Target, bacterial ornithine carbamoyltransferase: MMDLITLKTWSSNQVIETIEDGLAIKTEPERYKEALQGQTLAMLFQKTSTRTRASFEVGMTQLGGHAMYLDWRATNFQLADLKDEAQVLSRYADGIMARMMSHDDLLKLAGGAEVPVLNGCCDRYHPCQALGDLMTMKEVRGTLNGLHLAYVGVLNNVCNSLIAACIKTGVRITTVTPEVNGPSEDPDLMSEARVSGLLEETLDLSTAVATADFLYTDTWIDMEFFLDPAYEEEKSRRIEAFIPFQINEDLLAKTEAMVMHCLPAHKGYEVSEGVMASPRCVAVDQAENRMHIQKAILVRLLG

Starting design, a 75-residue minibinder: VTVEEAAEAARRGNGAEALNGDSKLSGQVVLLARRMASEGQRDDAIKIFEWLRDNDPSKQIRLNASMALKRALNQ

The two are predicted to dock like this:
Amino acid sequence: MMDLITLKTWSSNQVIETIEDGLAIKTEPERYKEALQGQTLAMLFQKTSTRTRASFEVGMTQLGGHAMYLDWRATNFQLADLKDEAQVLSRYADGIMARMMSHDDLLKLAGGAEVPVLNGCCDRYHPCQALGDLMTMKEVRGTLNGLHLAYVGVLNNVCNSLIAACIKTGVRITTVTPEVNGPSEDPDLMSEARVSGLLEETLDLSTAVATADFLYTDTWIDMEFFLDPAYEEEKSRRIEAFIPFQINEDLLAKTEAMVMHCLPAHKGYEVSEGVMASPRCVAVDQAENRMHIQKAILVRLLG
Amino acid sequence: VTVEEAAEAARRGNGAEALNGDSKLSGQVVLLARRMASEGQRDDAIKIFEWLRDNDPSKQIRLNASMALKRALNQ
């Protein structure tokens, strides 16, 4: 339990206990106000994320510690061996959170670090998101036992992390993934998930939602492609390929599932505006729980 | 007809009878072929995707197969 790079390497107990700790921190925050007193988290960002930065920074403050922001463009990490730079940074900070574009670069950084490393999101995994999402599911239902999560969208870093979290906690997961994000591909995870008996893979959306307790989606199209006129043909193709998989009011009429989205949402694409506004959508609760679960992760790794 | 039998029929160019317009089975064949490509059976998966792209009666399946084919060709 030195690092959190991917939930694949955590035991079921580590995943379950962290989710429980997130709920405890949310309900009794004063109990934890000095849990990381005097400790510093270095936050290394290749690309800015307001929510990731805010949730880790506020979270460290609420634990009695400090979060130090490091912009990738302003650090030596772009110049040299990531292992060496991580080793030096380990002399100053008690932990490193890194939001890297490449999973392989995150592994290089972790290989040099002498303090816990926390994956803030890479192209293959988003472990903090998945843990916060399962925390939200447990908060809404009181237990993870017997729950069924249906993920609909691109088989991406979020989907991978949800698969890993589900198989570690005994939650059934059905994936409806018409397309795969190439950098996110993880055949070993998929093989493990199939062997677990908890993964169902289908392109039949109606079957997937029939018994789902939670219906989860993510954006079909990256923001850079969505707004770029040069990509209009590819955008049109993706919309055509994915529109039958939209989380909309007609789909919700066939299920009692709550709706989840990791945000930001392209309303009118992967999810309708009406569904996002519905009391059945817990996306804002998921966003709040990012901070609470990240506090639990930090206490577990640094405390 | 099993998913494996339907996939083999599609690979050989004879998918129409085995799939019988069953878009659910066709979807399962797309997913099996996607796994085949990731596990070293790339050339066989390409044949399956090509047949589905060109022949499946479901527009959705043809689009899914076309994208999977593009990805497999770029590996």

The site on the target comprised a loop running from T177 to V180, a short strand and loop from E201 to D204, a helix bearing R194, and a helix bearing R237, E240 and A241 that led into P244 and F245. The binder faced this surface with helices 3 and 5. Helix 3 lay across the strand and reached both R194 and the T177 loop, while helix 5 spanned the region from V180 to F245. All structures, and every gain or loss of binding described here, were computed rather than measured.

Step 1 introduced R35->M into helix 3 of the starting design, where the arginine had rested against target R194 despite their shared positive charge. Per the model, the substitution probably lowered affinity by a large margin, and it was discarded. The variant could not be placed reliably on the target. Removing a like-charge pair would ordinarily be expected to help, so the contacts did not explain this result.

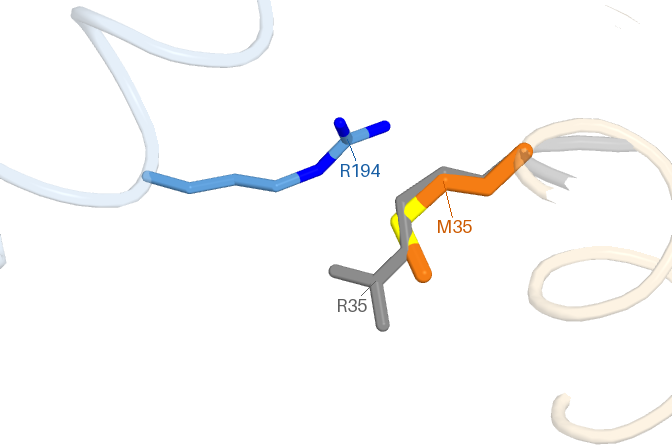
R35->M overlaid on the earlier pose, with the old side chain in gray, the new one in orange and target R194 in blue. These views use one predicted model apiece and draw its polar contacts as dashes; only those that persist from model to model count as bonds in the text.

Step 2 tested L31->V + R71->K. Binder L31 had lain across target E201, T202 and L203, and binder R71 against target V180. Following these substitutions, the binder was predicted to bind far less tightly than the starting design, and no dependable pose emerged. Each substitution kept the chemical class but shortened the side chain, so lost reach was a plausible cause, although the two effects could not be separated.

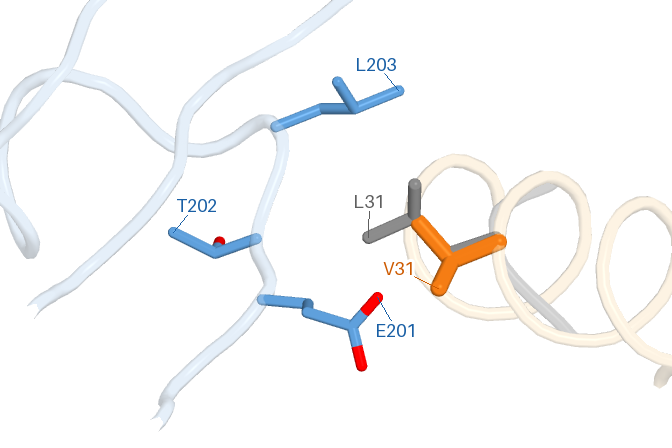
L31->V overlaid on the earlier pose, beside target E201, T202 and L203.

Step 3 made Q60->E in helix 5, where the glutamine had contacted target P244 and F245. Predicted binding under this substitution was impaired, and the glutamine was retained. The new contacts were uncertain. Glutamate has nearly the shape of glutamine, which suggested that the difficulty lay in bringing a charge against these two nonpolar rings.

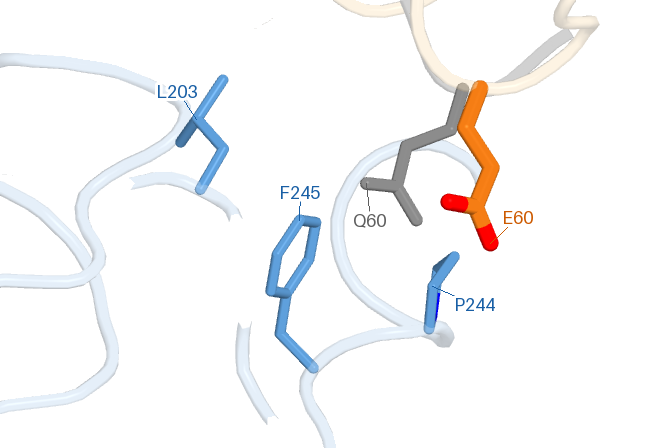
Q60->E with target L203, P244 and F245.

Step 4 placed the opposite charge at the same position with Q60->K, again replacing the neutral amide beside target P244 and F245. The model indicated that affinity probably fell steeply, and it gave no trustworthy placement. With both charges disfavored, the simplest inference was that this patch preferred an uncharged neighbor, since a charged group pays heavily for losing its surrounding water.

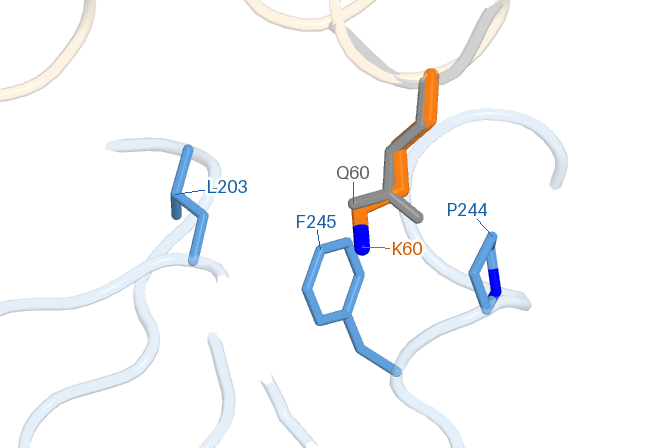
Q60->K superimposed on the earlier pose, with target L203, P244 and F245.

Step 5 combined G27->S + R35->S in helix 3. The glycine had only grazed target L203, while the arginine had lain alongside target R194. The resulting binder was expected to bind much less tightly, and its position on the target was unresolved. A side chain at position 27 may have crowded L203, or the short serine at 35 may have given up useful packing, but neither was tested alone.

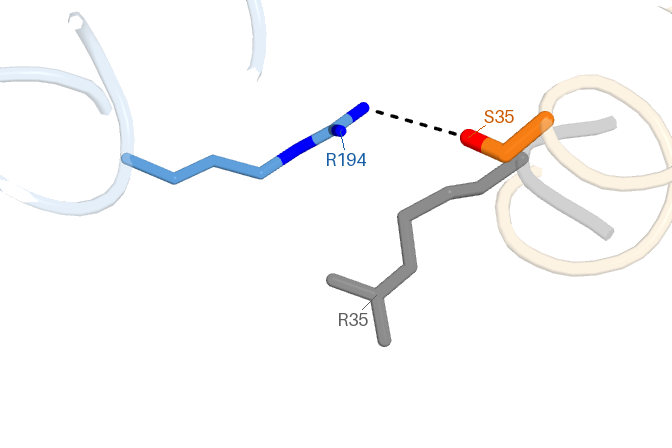
R35->S beside target R194.

Step 6 made R71->Q, replacing the helix 5 arginine that had leaned on target V180. Modelled binding was severely impaired, and the starting design remained the best design so far. No new contacts could be assigned with confidence. Because the acidic target residues E179 and E185 lay nearby, the shorter, neutral glutamine may have sacrificed electrostatic attraction as well as packing.

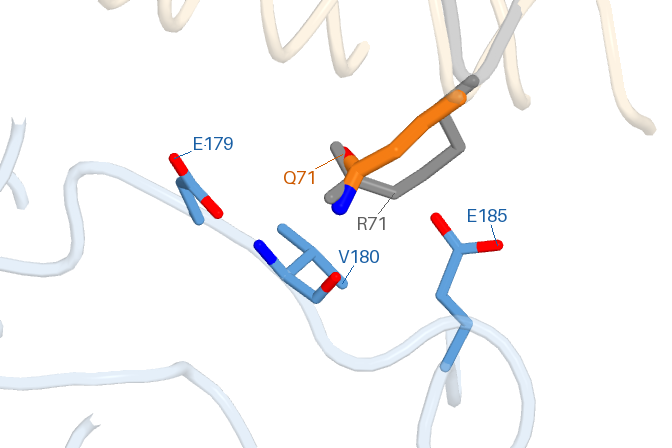
R71->Q overlaid on the earlier pose, with target E179, V180 and E185.

Step 7 paired R35->I + S38->T. Binder R35 had contacted target R194, and binder S38 had made only glancing contact with target P187. According to the model, the pair probably reduced affinity greatly, leaving no well-defined complex. Isoleucine and threonine both branch close to the backbone and may have fitted this helix poorly, although losing R35 had already been costly with unbranched methionine.

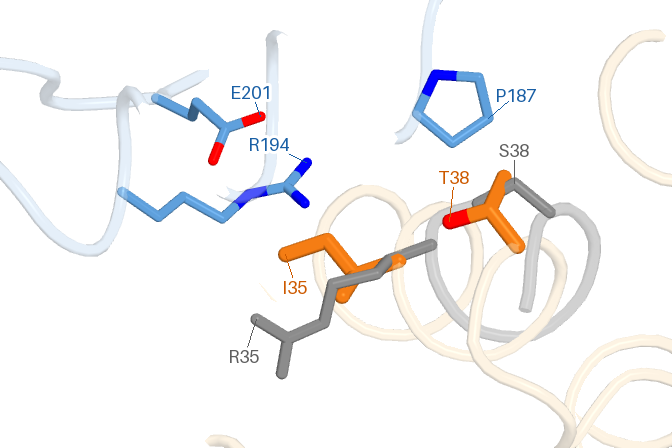
R35->I + S38->T with target P187, R194 and E201.

Step 8 tested R34->N + K59->F. Binder R34 had hydrogen-bonded to both the backbone and the side chain of target T177 while resting on V180, and binder K59 had formed a salt bridge with target E240. After these substitutions the binder was predicted to hold the target far more weakly, and its pose was unreliable. Asparagine was probably too short to reproduce the arginine's bonds, and phenylalanine could not form a salt bridge. Either loss might have dominated.

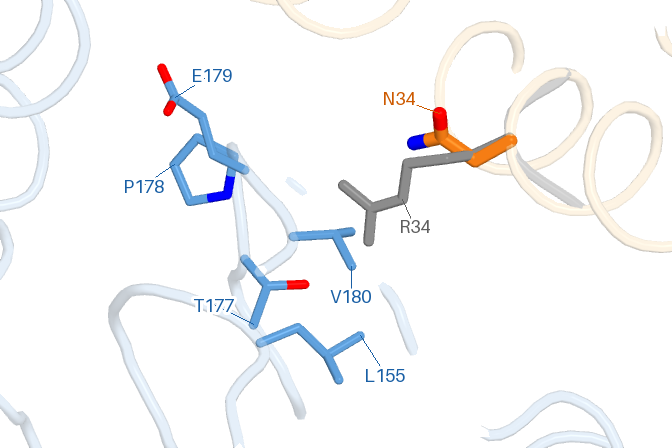
R34->N superimposed on the earlier pose, with target L155 and the loop from T177 to V180.

Step 9 introduced L63->K in helix 5, where the leucine had sat against target E240. Computed binding was impaired, and the substitution was dropped. A lysine might have paired with the glutamate, but the model offered no reliable structure to support this. The leucine may instead have been useful for covering the nonpolar stem of E240, as a charged neighbor does not always call for an opposite charge.

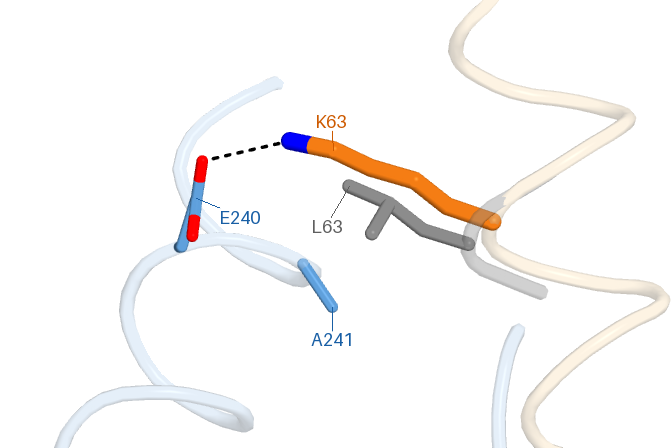
L63->K with target E240 and A241.

Step 10 made R35->K, exchanging the arginine beside target R194 for another basic residue. Per the model, this probably lowered affinity, though less drastically than methionine had. The binding geometry was again uncertain. The comparison suggested that positive charge supplied part of what position 35 needed, and that arginine's flat guanidinium group, which can stack on another arginine, might have supplied the rest.

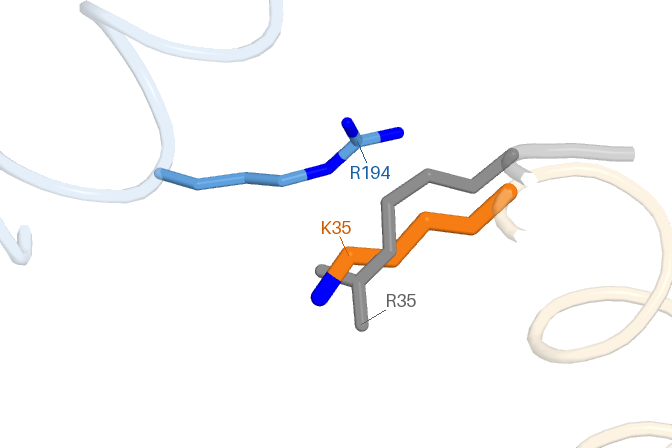
R35->K beside target R194.

Step 11 combined K24->L + R35->L. Binder K24 had lain against target D204 and formed a salt bridge with it, while binder R35 had adjoined target R194. With both leucines, the binder was expected to bind much less tightly, and no credible placement was found. The loss agreed with the other substitutions at position 35, so it did not establish whether the K24 salt bridge mattered.

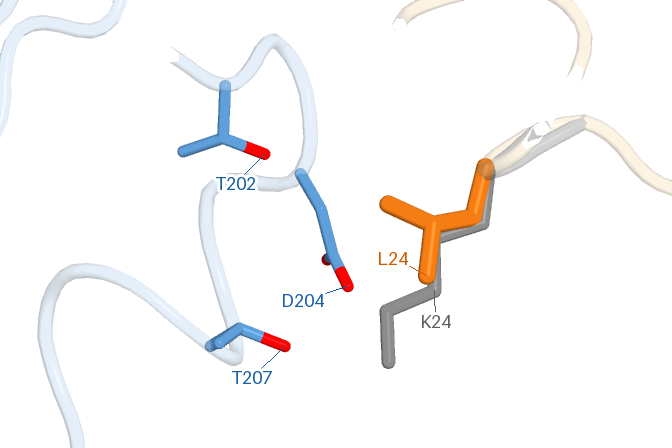
K24->L overlaid on the earlier pose, with target T202, D204 and T207.

Step 12 tested M67->N + R71->Q in helix 5. The methionine had reached target E179 and R237, and the arginine had touched target V180. Predicted binding was strongly impaired, and the new contacts could not be determined. A short, polar asparagine would probably fill less space than methionine, but R71->Q alone had produced a large drop, leaving the contribution of position 67 unknown.

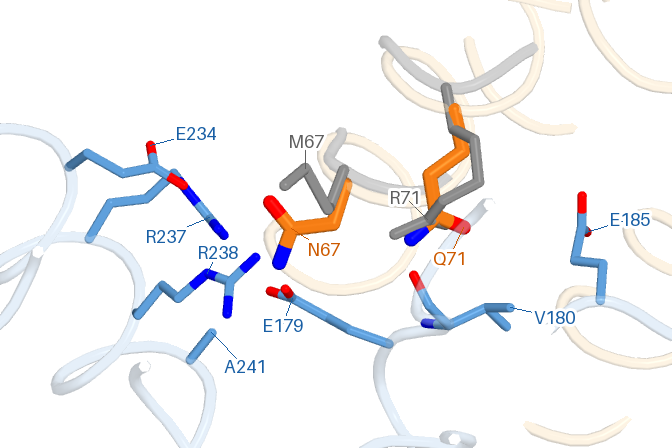
M67->N + R71->Q superimposed on the earlier pose, with target residues including E179, V180, E185 and R237.

Step 13 made R34->F, replacing only the arginine that had hydrogen-bonded to target T177 and rested on V180. The model suggested that affinity decreased, so the starting design was still the best design so far. Although the pose was doubtful, a phenyl ring could at most have preserved the packing. It could not donate hydrogen bonds, which pointed to the T177 bonds as a likely reason for preferring arginine.

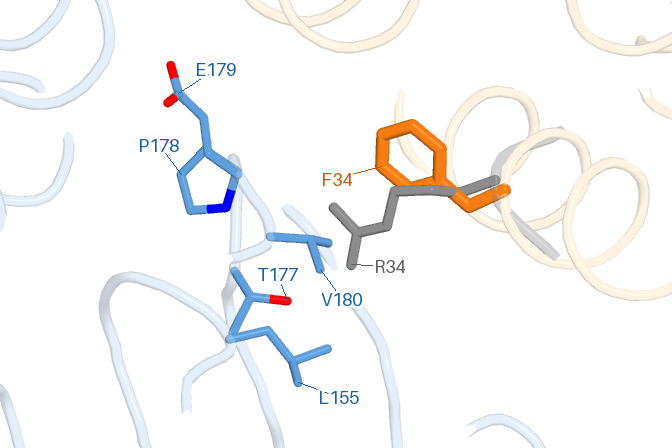
R34->F overlaid on the earlier pose, with target L155 and the loop from T177 to V180.

Step 14 reversed a charge in helix 5 with K70->E. The lysine had only brushed target E234. Following this substitution, the binder was predicted to bind far more tightly, and it became the best design so far. E70 formed a salt bridge with target R237, and binder M67 gained contact with target R238. The glutamate also lay near the like-charged E234, but pairing with R237 apparently outweighed that repulsion.

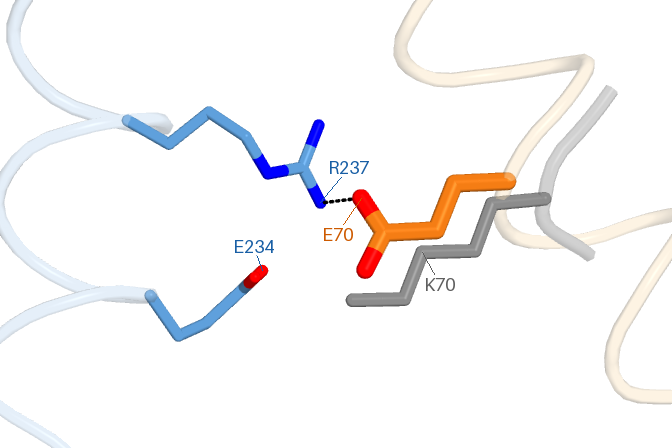
K70->E with target E234 and R237.

Step 15 added S23->T to the E70 design, at a helix 3 position that had made no persistent contact with the target. Modelled binding was greatly impaired, and the serine was kept. The threonine made no lasting contact either, while binder M67 lost its contact with target R238. The local contacts did not explain the drop, though the branched side chain may have disturbed the binder's own structure.

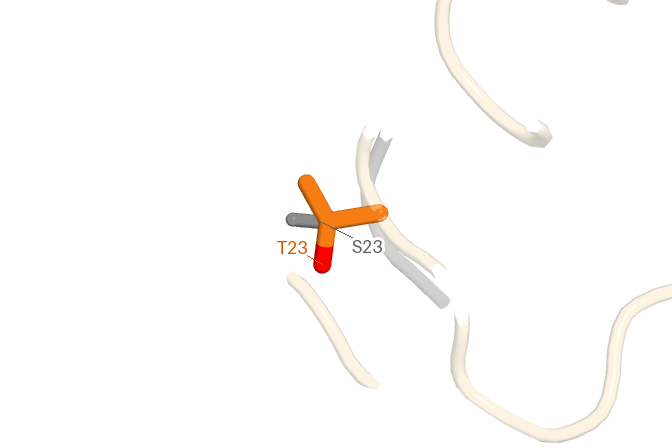
S23->T, with no target residue near enough to be drawn.

Step 16 introduced Q28->E + N64->F into the E70 design. Binder Q28 had hydrogen-bonded to the backbone of target E201, and binder N64 had touched target L203. Per the model, the pair probably raised affinity substantially, and both substitutions were carried forward with E70.

F64 lay against target P178, L203 and F245, joining nonpolar residues from three separate stretches of the chain, whereas E28 made no stable target contact. Elsewhere, binder E39 gained a salt bridge with target R194, binder K24 lost its bridge to target D204, and binder Q60 lost contact with target F245. Filling a hydrophobic patch with an aromatic ring offered a plausible explanation, but the gain could be assigned only to the pair.

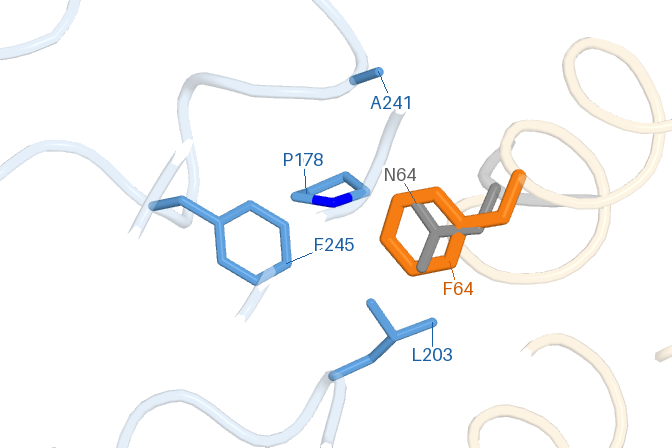
N64->F with target P178, L203, A241 and F245.

Step 17 applied F64->G + M67->Y to that design. The phenylalanine had covered target P178, L203 and F245, and the methionine by then lay against target R237 and A241. This binder was predicted to bind far less tightly than the best design so far, and it was not kept.

G64 had no consistent target contact. Y67 met target E179 and R237 and hydrogen-bonded to R238 and the backbone of V180. Binder S38 and K59 gained packing against target P187 and E240, respectively, but binder E70 lost its salt bridge to R237. The added contacts apparently could not offset the vacated patch, the broken bridge or glycine's tendency to loosen a helix, although the two substitutions were not separated.

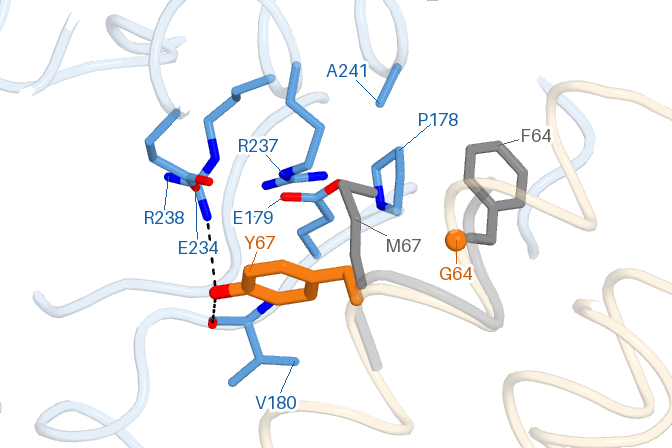
F64->G + M67->Y with target residues including P178, E179, V180, R237 and R238.

The best design overall came from step 16. It carried Q28->E + N64->F + K70->E, had a confidently modelled interface, and was predicted to bind far more tightly than the starting design.

Final design: VTVEEAAEAARRGNGAEALNGDSKLSGEVVLLARRMASEGQRDDAIKIFEWLRDNDPSKQIRLFASMALERALNQ

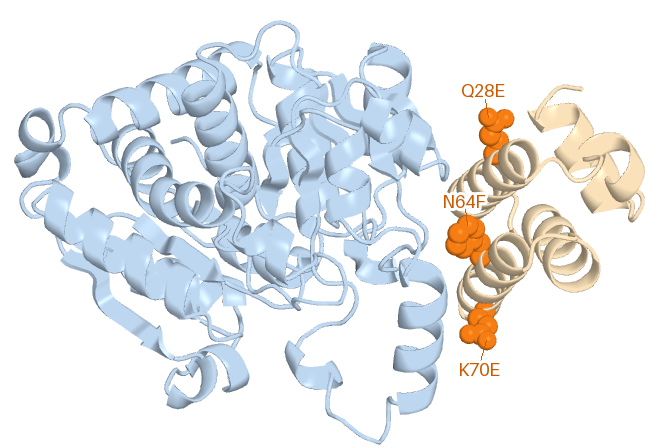
The whole final complex, with the target in pale blue, the binder in pale orange and the side chains that differ from the start as orange spheres.

Taken together, the predictions favored a nonpolar center bordered by long, charged side chains. In the center, binder V30, L31 and F64 surrounded target L203, with the aromatic ring also reaching P178 and F245, while binder L63 and M67 covered target R237, E240 and A241. The preference for a large hydrophobic residue at position 64 rested on paired substitutions only. At the border, the clearest single gain came from an acidic residue at position 70, facing target R237. Arginine was favored at position 34 for its bonds to target T177, at 35 beside target R194 despite the like charge, and at 71, where it lay on target V180 and ultimately paired with E185. Salt bridges from binder E39 to target R194 and from binder K59 to target E240 completed the rim, though neither was tested in isolation.

The predictions disfavored replacing any of those three arginines, placing either charge at position 60, putting lysine at 63, or combining glycine at 64 with tyrosine at 67. They also argued for keeping serine at position 23, where even threonine was costly despite making no lasting contact with the target.